# Substitutions in a nanobody against a Bradymonas sediminis transposase

Target, an IS200/IS605 family transposase: MSFTRLRYHIVFATKYRARWISPAVEEVLYPVLGKVINDIGGQSIRINGVEDHVHLVCALPPSLCIDDSIRAMKSQSTCAIRRHFEHLSFFKWQRGFGCFTLNPVDMRGILAYVENQKQHHRRRDELQAMWERVEAR

Starting nanobody: QVQLVESGGGLVQAGGSLRLSCAASGSISDFGQAGWYRQAPGKQRELVAAIIPNGVTLYADSVKGRFTLSRDNAKNTVYLQMNSLKPEDTAVYYCNVHSEESYWGQGTQVTVSS

Co-folded model of the target and the binder:
Amino acid sequence: MSFTRLRYHIVFATKYRARWISPAVEEVLYPVLGKVINDIGGQSIRINGVEDHVHLVCALPPSLCIDDSIRAMKSQSTCAIRRHFEHLSFFKWQRGFGCFTLNPVDMRGILAYVENQKQHHRRRDELQAMWERVEAR
Amino acid sequence: QVQLVESGGGLVQAGGSLRLSCAASGSISDFGQAGWYRQAPGKQRELVAAIIPNGVTLYADSVKGRFTLSRDNAKNTVYLQMNSLKPEDTAVYYCNVHSEESYWGQGTQVTVSS
């Protein structure tokens, strides 16, 4: 019997960094992402984002491959967006993602950061540099 | 409320050219996504070309190099220049503009005969 507390901050962006994620798209996208995380046996803790990327805070069981988990998140959310928004029938995510383990003592800080993403976008230099390295791979 | 009026469709021989125009009425100054889709009988509507919100222009693989999408913001008009037309391009062409909501034209028929 194992005890695990595996929490992650996950970031991924739209293809072309297209500003497709309007408030209307968020209303479909965020619940779908939460449901996917829960359905694969994880726990969705917080989801937020801006027009061209999302931030997820979640717990995942040790039996899940990170790649497979994020692929499910991307695949199912792509399907939902394309189905609900005909003008986004070609919607897709950029290949790649950021995924960072979270120290339990930092949870309050990271949740506040994710909660304020629409304000924090003006200070995107730290995440943009990391994201550009992910996209180059 | 935005209303779109397409024009420029018609009958043309293979190898010919057509220019589609989509004039928007109302307020679309938010400059969302704009483009053209097409639907052939018995098929689903498919993307032809779009200018997406970050300014990139996307083309379906089947039209790359032959079609050119452009936009005149002063006239609220989107153009699709179609060169080297093939019978496979025969379809109803629909203009789409998206800002807060998605607006669609009624469609204009393009028929390419051999």
């Amino acid at each position: 019997m194992s005890f695990t507390r595996l929490r992650y901050h996950i970031v991924f962006a739209t293809k072309y960094r297209a500003r497709w994620i309007s408030p209307a798209v968020e209303e479909v996208l965020y619940p779908v992402l939460g449901k996917v995380i829960n359905d694969i046996g994880g726990q969705s803790i917080r989801i937020n984002g801006v027009e061209d990327h999302v931030h997820l805070v979640c717990a995942l069981p040790p039996s899940l491959c990170i790649d497979d988990s994020i692929r499910a998140m991307k695949s199912q959310s792509t399907c939902a967006i394309r189905r609900h928004f005909e003008h986004l029938s070609f919607f897709k995510w950029q290949r790649g993602f950021g995924c960072f383990t979270l120290n339990p003592v930092d949870m309050r800080g990271i949740l506040a950061y994710v909660e304020n993403q629409k304000q924090h976008h003006r200070r995107r230099d730290e995440l943009q540099a990391m994201w550009e390295r992910v996209e180059a791979r | 409320q935005v209303q779109l009026v397409e024009s420029g469709g018609g009958l043309v021989q293979a190898g010919g050219s057509l220019r589609l125009s989509c004039a928007a009425s109302g307020s679309i100054s938010d400059f969302g996504q704009a483009g053209w889709y097409r639907q052939a009988p018995g098929k689903q509507r498919e993307l032809v070309a779009a200018i997406i919100p970050n300014g990139v222009t996307l083309y379906a693989d089947s039209v790359k190099g032959r079609f050119t999408l452009s936009r005149d913001n002063a006239k609220n008009t989107v153009y699709l220049q179609m060169n080297s037309l093939k019978p496979e391009d025969t379809a109803v062409y629909y203009c789409n503009v998206h800002s807060e909501e998605s607006y669609w034209g009624q469609g204009t028929q393009v028929t390419v005969s051999s």

The site lay mainly on two target loops, one carrying Y16 and W20, the other E86, H87 and F90. Nanobody CDR2 met Y16, W20 and F90, while Q33 in CDR1 bridged the loops. CDR3 touched target H87, and framework residues Y37, R45, L47 and W104 lined the same loop. Numbering is sequential along each chain and follows no antibody scheme.

All structures and effects described here were computed, not measured. Each design was compared with the template, the best nanobody up to that point.

## Design 1: P53A and N54F

Under P53A and N54F in CDR2, predicted affinity went down. P53 had only grazed target R19 and W20, whereas N54 had hydrogen-bonded to the backbone of target Y16. A phenylalanine side chain cannot make that bond, but the design had no reliable pose, and neither substitution could be blamed alone.

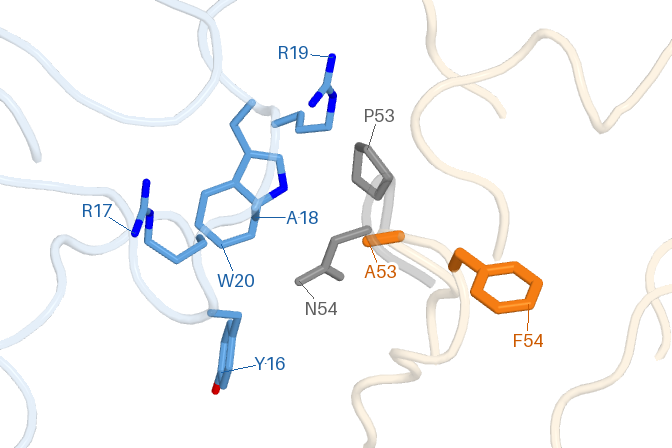
P53A and N54F overlaid on the template pose near target Y16, R19 and W20, with old side chains gray, new ones orange and target residues blue. Here and below, any dashes link polar atoms that lie close in one sampled model; the text counts only contacts that most of the models share.

## Design 2: N54W

Next came N54W alone, which badly hurt predicted binding. The complex could not be modelled with confidence. Replacing a small amide with a bulky indole probably cost CDR2 its hydrogen bond to the target Y16 backbone.

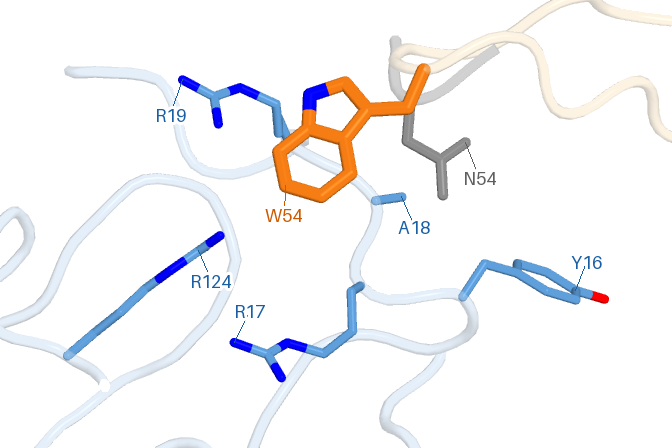
N54W laid onto the template pose beside target Y16, R17, A18 and R19.

## Design 3: Q33P

Here Q33P in CDR1 was examined, and predicted binding was greatly diminished. Q33 had hydrogen-bonded to target W20 and the H87 backbone while resting against F90. No dependable pose emerged, but proline lacks glutamine's reach and polar tip, so the bridge between the target loops was presumably lost.

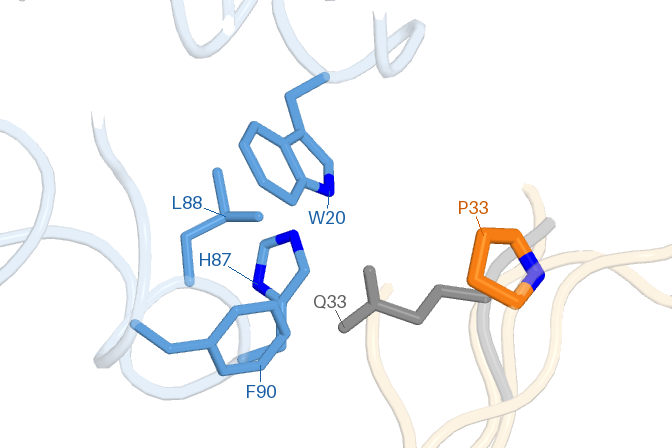
Q33P on the template pose, with target W20, H87, L88 and F90.

## Design 4: N96K

Under N96K in CDR3, computed affinity fell sharply. N96 had made only glancing contact with target H87, and the new pose was uncertain, so the contacts did not explain the size of the drop. A long, charged lysine may have been hard to accommodate there.

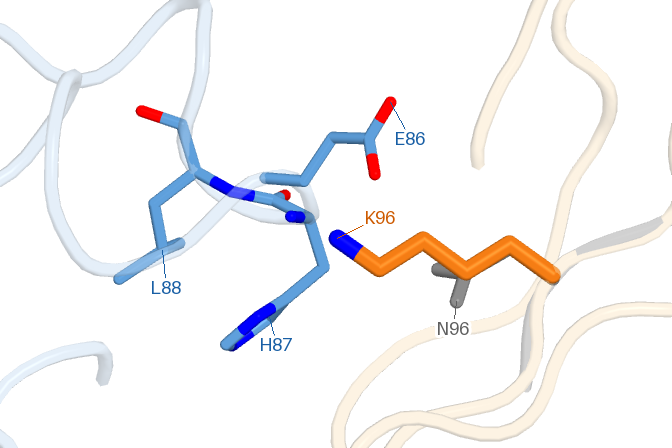
N96K superimposed on the template pose near target E86, H87 and L88.

## Design 5: N54S and L58G

The CDR2 pair N54S and L58G severely hurt modelled binding and left no trustworthy pose. L58 had lain against target Y16 and F90, a hydrophobic contact that glycine cannot supply. Serine may also have been too short to keep N54's bond to the target backbone. Either loss could have contributed.

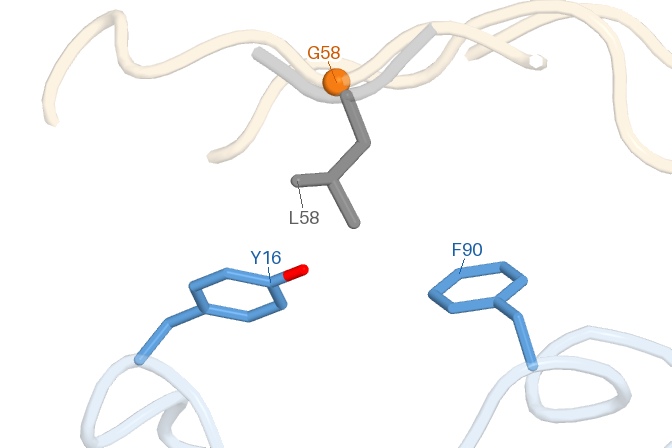
L58G placed on the template pose beside target Y16 and F90.

## Design 6: P53I and L58K

When P53I and L58K were examined in CDR2, predicted binding was diminished. Isoleucine replaced a proline at the edge of the interface, and lysine put a charge where leucine had met target Y16 and F90. Those rings may prefer a nonpolar partner, though the pose was unresolved and the two effects were inseparable.

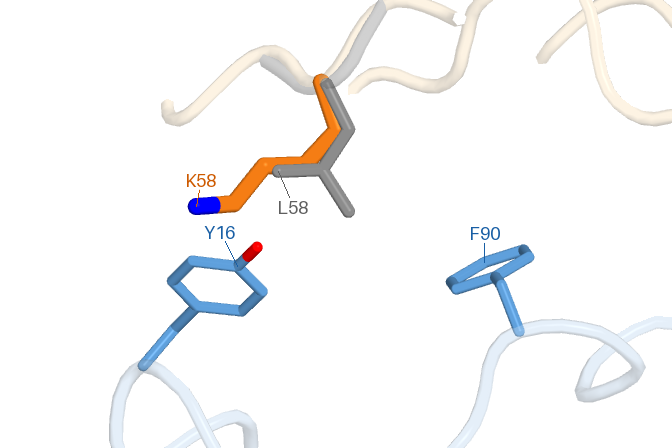
L58K overlaid on the template pose with target Y16 and F90.

## Design 7: N96T and H98R

Under N96T and H98R in CDR3, expected affinity dropped steeply. N96 had brushed target H87, while H98 had both leaned on it and hydrogen-bonded to it. Flexible, charged arginine may have been a poor replacement for that ring, but threonine could also have been responsible, and no reliable pose was available. The starting nanobody remained the template.

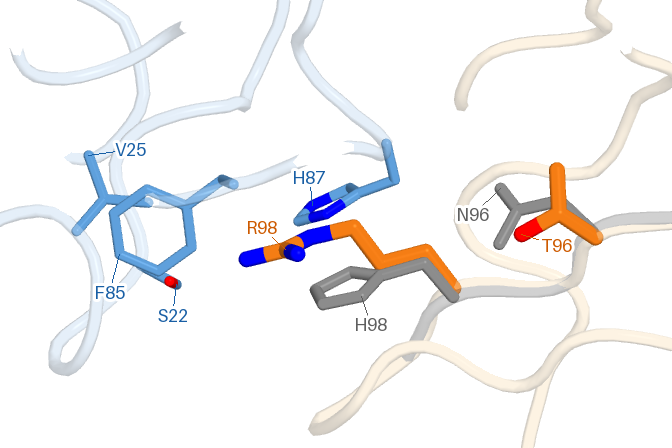
N96T and H98R on the template pose near target S22, V25, F85 and H87.

## Design 8: P53Q and L58I

The next pair was P53Q and L58I in CDR2, and it helped predicted binding. Q53 lightly touched target R19, and I58 kept leucine's contacts with target Y16 and F90, although nanobody I52 lost contact with F90. Isoleucine preserved the hydrophobic character of position 58, but the contacts neither explained the gain nor assigned it to one substitution. This design became the template.

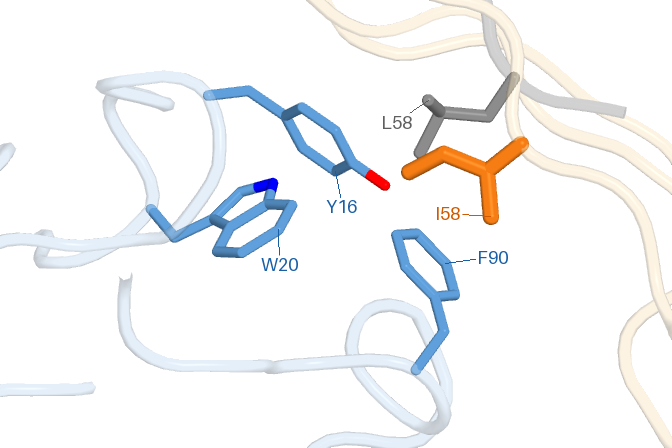
L58I beside target Y16, W20 and F90.

## Design 9: I52S

Here I52S in CDR2 was examined, and computed binding was much weaker. I52 had nestled against target Y16, A18 and W20. The design had no convincing pose, and small, polar serine probably could not cover this hydrophobic patch.

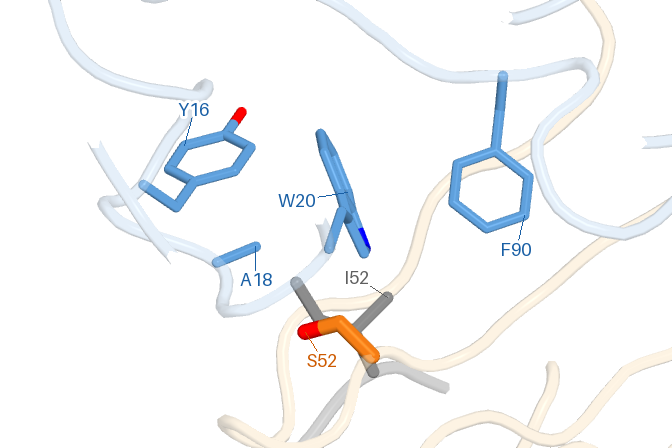
I52S with target Y16, A18, W20 and F90.

## Design 10: N54L

Under N54L in CDR2, predicted affinity declined. Leucine merely skimmed target Y16, and the backbone hydrogen bond was gone. Nanobody R45 gained packing against target E86, and Q53 bonded to the target R19 backbone, but these did not compensate. Since leucine is close to asparagine in size, the amide itself seemed to matter, consistent with the earlier losses involving position 54.

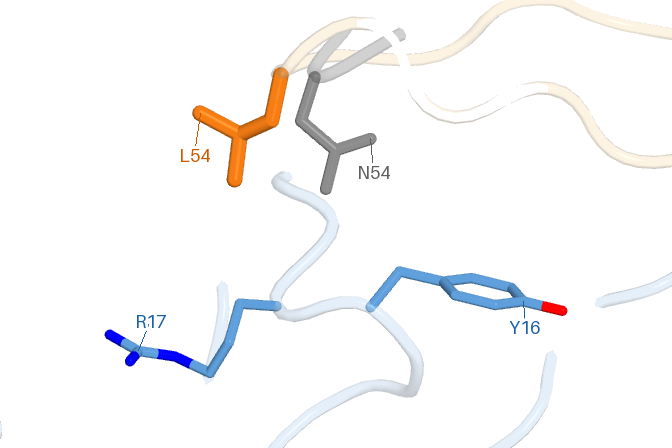
N54L next to target Y16 and R17.

## Design 11: Q53V

Q53V, also in CDR2, hurt modelled binding. Valine made fuller contact with target R19 than glutamine had, but nanobody A50 lost its contact with target F90. The branched side chain may have shifted the loop, gaining local packing at a cost elsewhere.

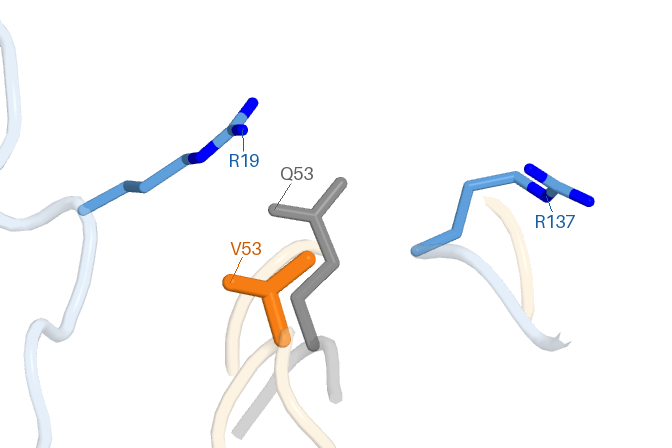
Q53V near target R19 and R137, with the template laid onto the new pose.

## Design 12: I52M and S102D

I52M in CDR2 and S102D in CDR3 were examined together, and predicted binding was greatly reduced. I52 had sat against target Y16, A18 and W20, while S102 had just reached target H87. Flexible methionine might have fitted less well, or the new charge might have been unwelcome. With no settled pose, the cause stayed open.

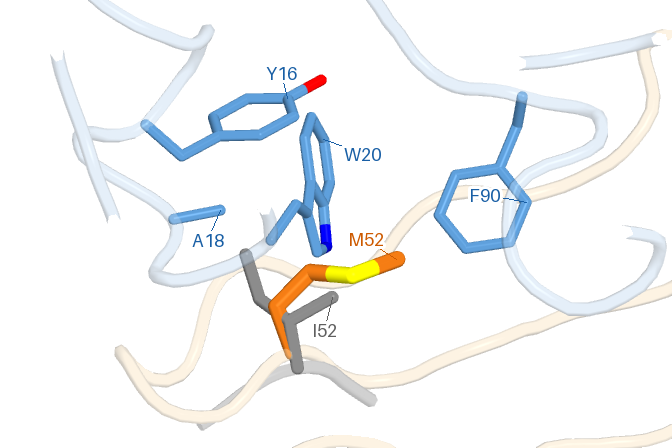
I52M superimposed on the template pose among target Y16, A18, W20 and F90.

## Design 13: G32W

Under G32W in CDR1, predicted affinity went up. Glycine had made no consistent contact, whereas tryptophan lay against target R19, S22 and E51. Nanobody Y37 gained packing with target H87 and F90, and Q53 bonded to the target R17 backbone, while I52 lost contact with target W20. The broad indole probably helped by covering unused surface. G32W joined P53Q and L58I in the template.

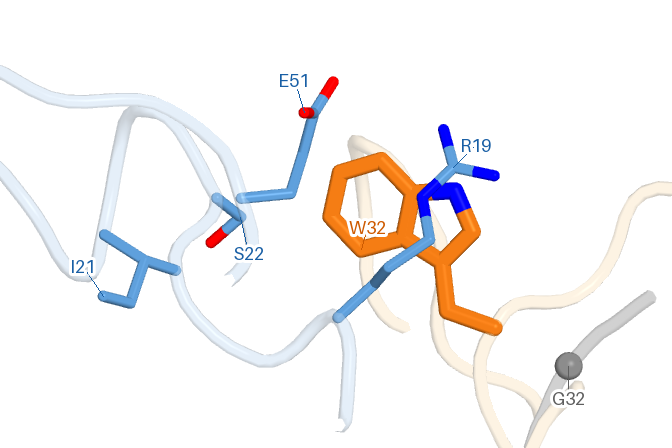
G32W with target R19, I21, S22 and E51.

## Design 14: S102D

Tried alone, S102D in CDR3 badly hurt computed binding. Aspartate rested against target H87, as serine did in the template. Elsewhere, nanobody Y37 lost contact with target F90, N96 lost contact with target H87, and Q53 lost its bond to the target R17 backbone. The cost of partly burying a carboxylate may have unsettled the wider interface.

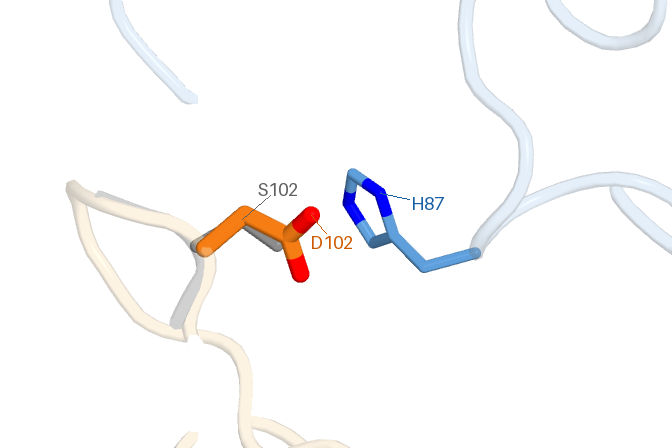
S102D beside target H87.

## Design 15: H98Y

Here H98Y in CDR3 was examined, and predicted binding was enhanced. Tyrosine gave up histidine's hydrogen bond to target H87 but kept the packing there and the bond to the target W20 backbone. It added packing against target W20, S22 and L88, plus a hydrogen bond to S22.

Nanobody W32 also gained contact with target W20, while Q53 lost its bond to the target R17 backbone and N96 its contact with target H87. The larger, hydroxyl-tipped ring appeared to span the two loops more fully, and the substitution was kept.

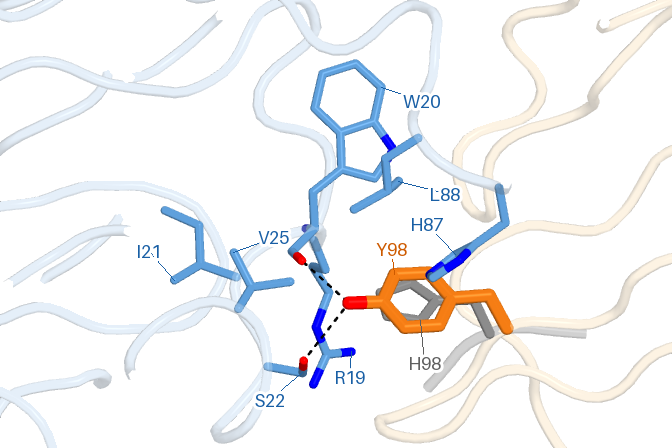
H98Y among target W20, S22, H87 and L88.

## The final design

The best design carried G32W, P53Q, L58I and H98Y. It was predicted to bind far better than the starting nanobody, with a confidently modelled interface.

Final nanobody: QVQLVESGGGLVQAGGSLRLSCAASGSISDFWQAGWYRQAPGKQRELVAAIIQNGVTIYADSVKGRFTLSRDNAKNTVYLQMNSLKPEDTAVYYCNVYSEESYWGQGTQVTVSS

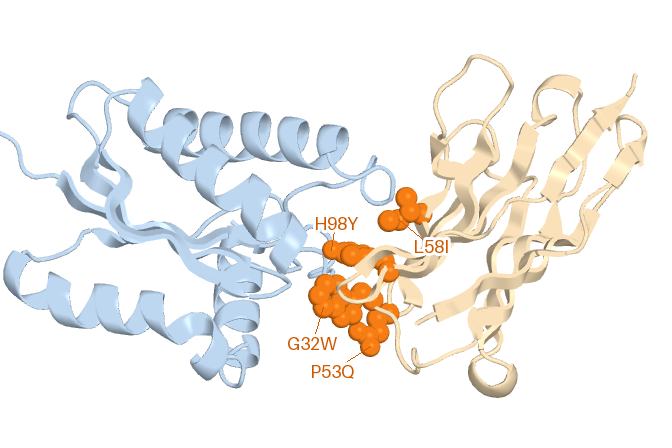
The whole final complex, with the target pale blue, the nanobody pale orange and the side chains that differ from the start as orange spheres.

## What this target wants from a binder

The predictions favored a nanobody that held both target loops. Q33 and Y98 bridged them through hydrogen bonds and packing, and a large aromatic at position 32 covered target R19 through S22 and E51. Framework Y37, L47 and W104 lined the target's E86 to F90 loop, and R45 formed a salt bridge with target E86, though these positions were never varied.

In CDR2, the predictions favored isoleucine at 52 against target Y16, A18 and W20, and asparagine at 54 for the Y16 backbone. Glutamine did better than valine at 53. A branched hydrophobic residue at 58 appeared to suit target Y16 and F90, although that position was only changed in pairs.

The substitutions to avoid, by these predictions, were proline at 33, serine at 52, hydrophobic replacements at 54, and the charges introduced near target H87 by N96K and S102D.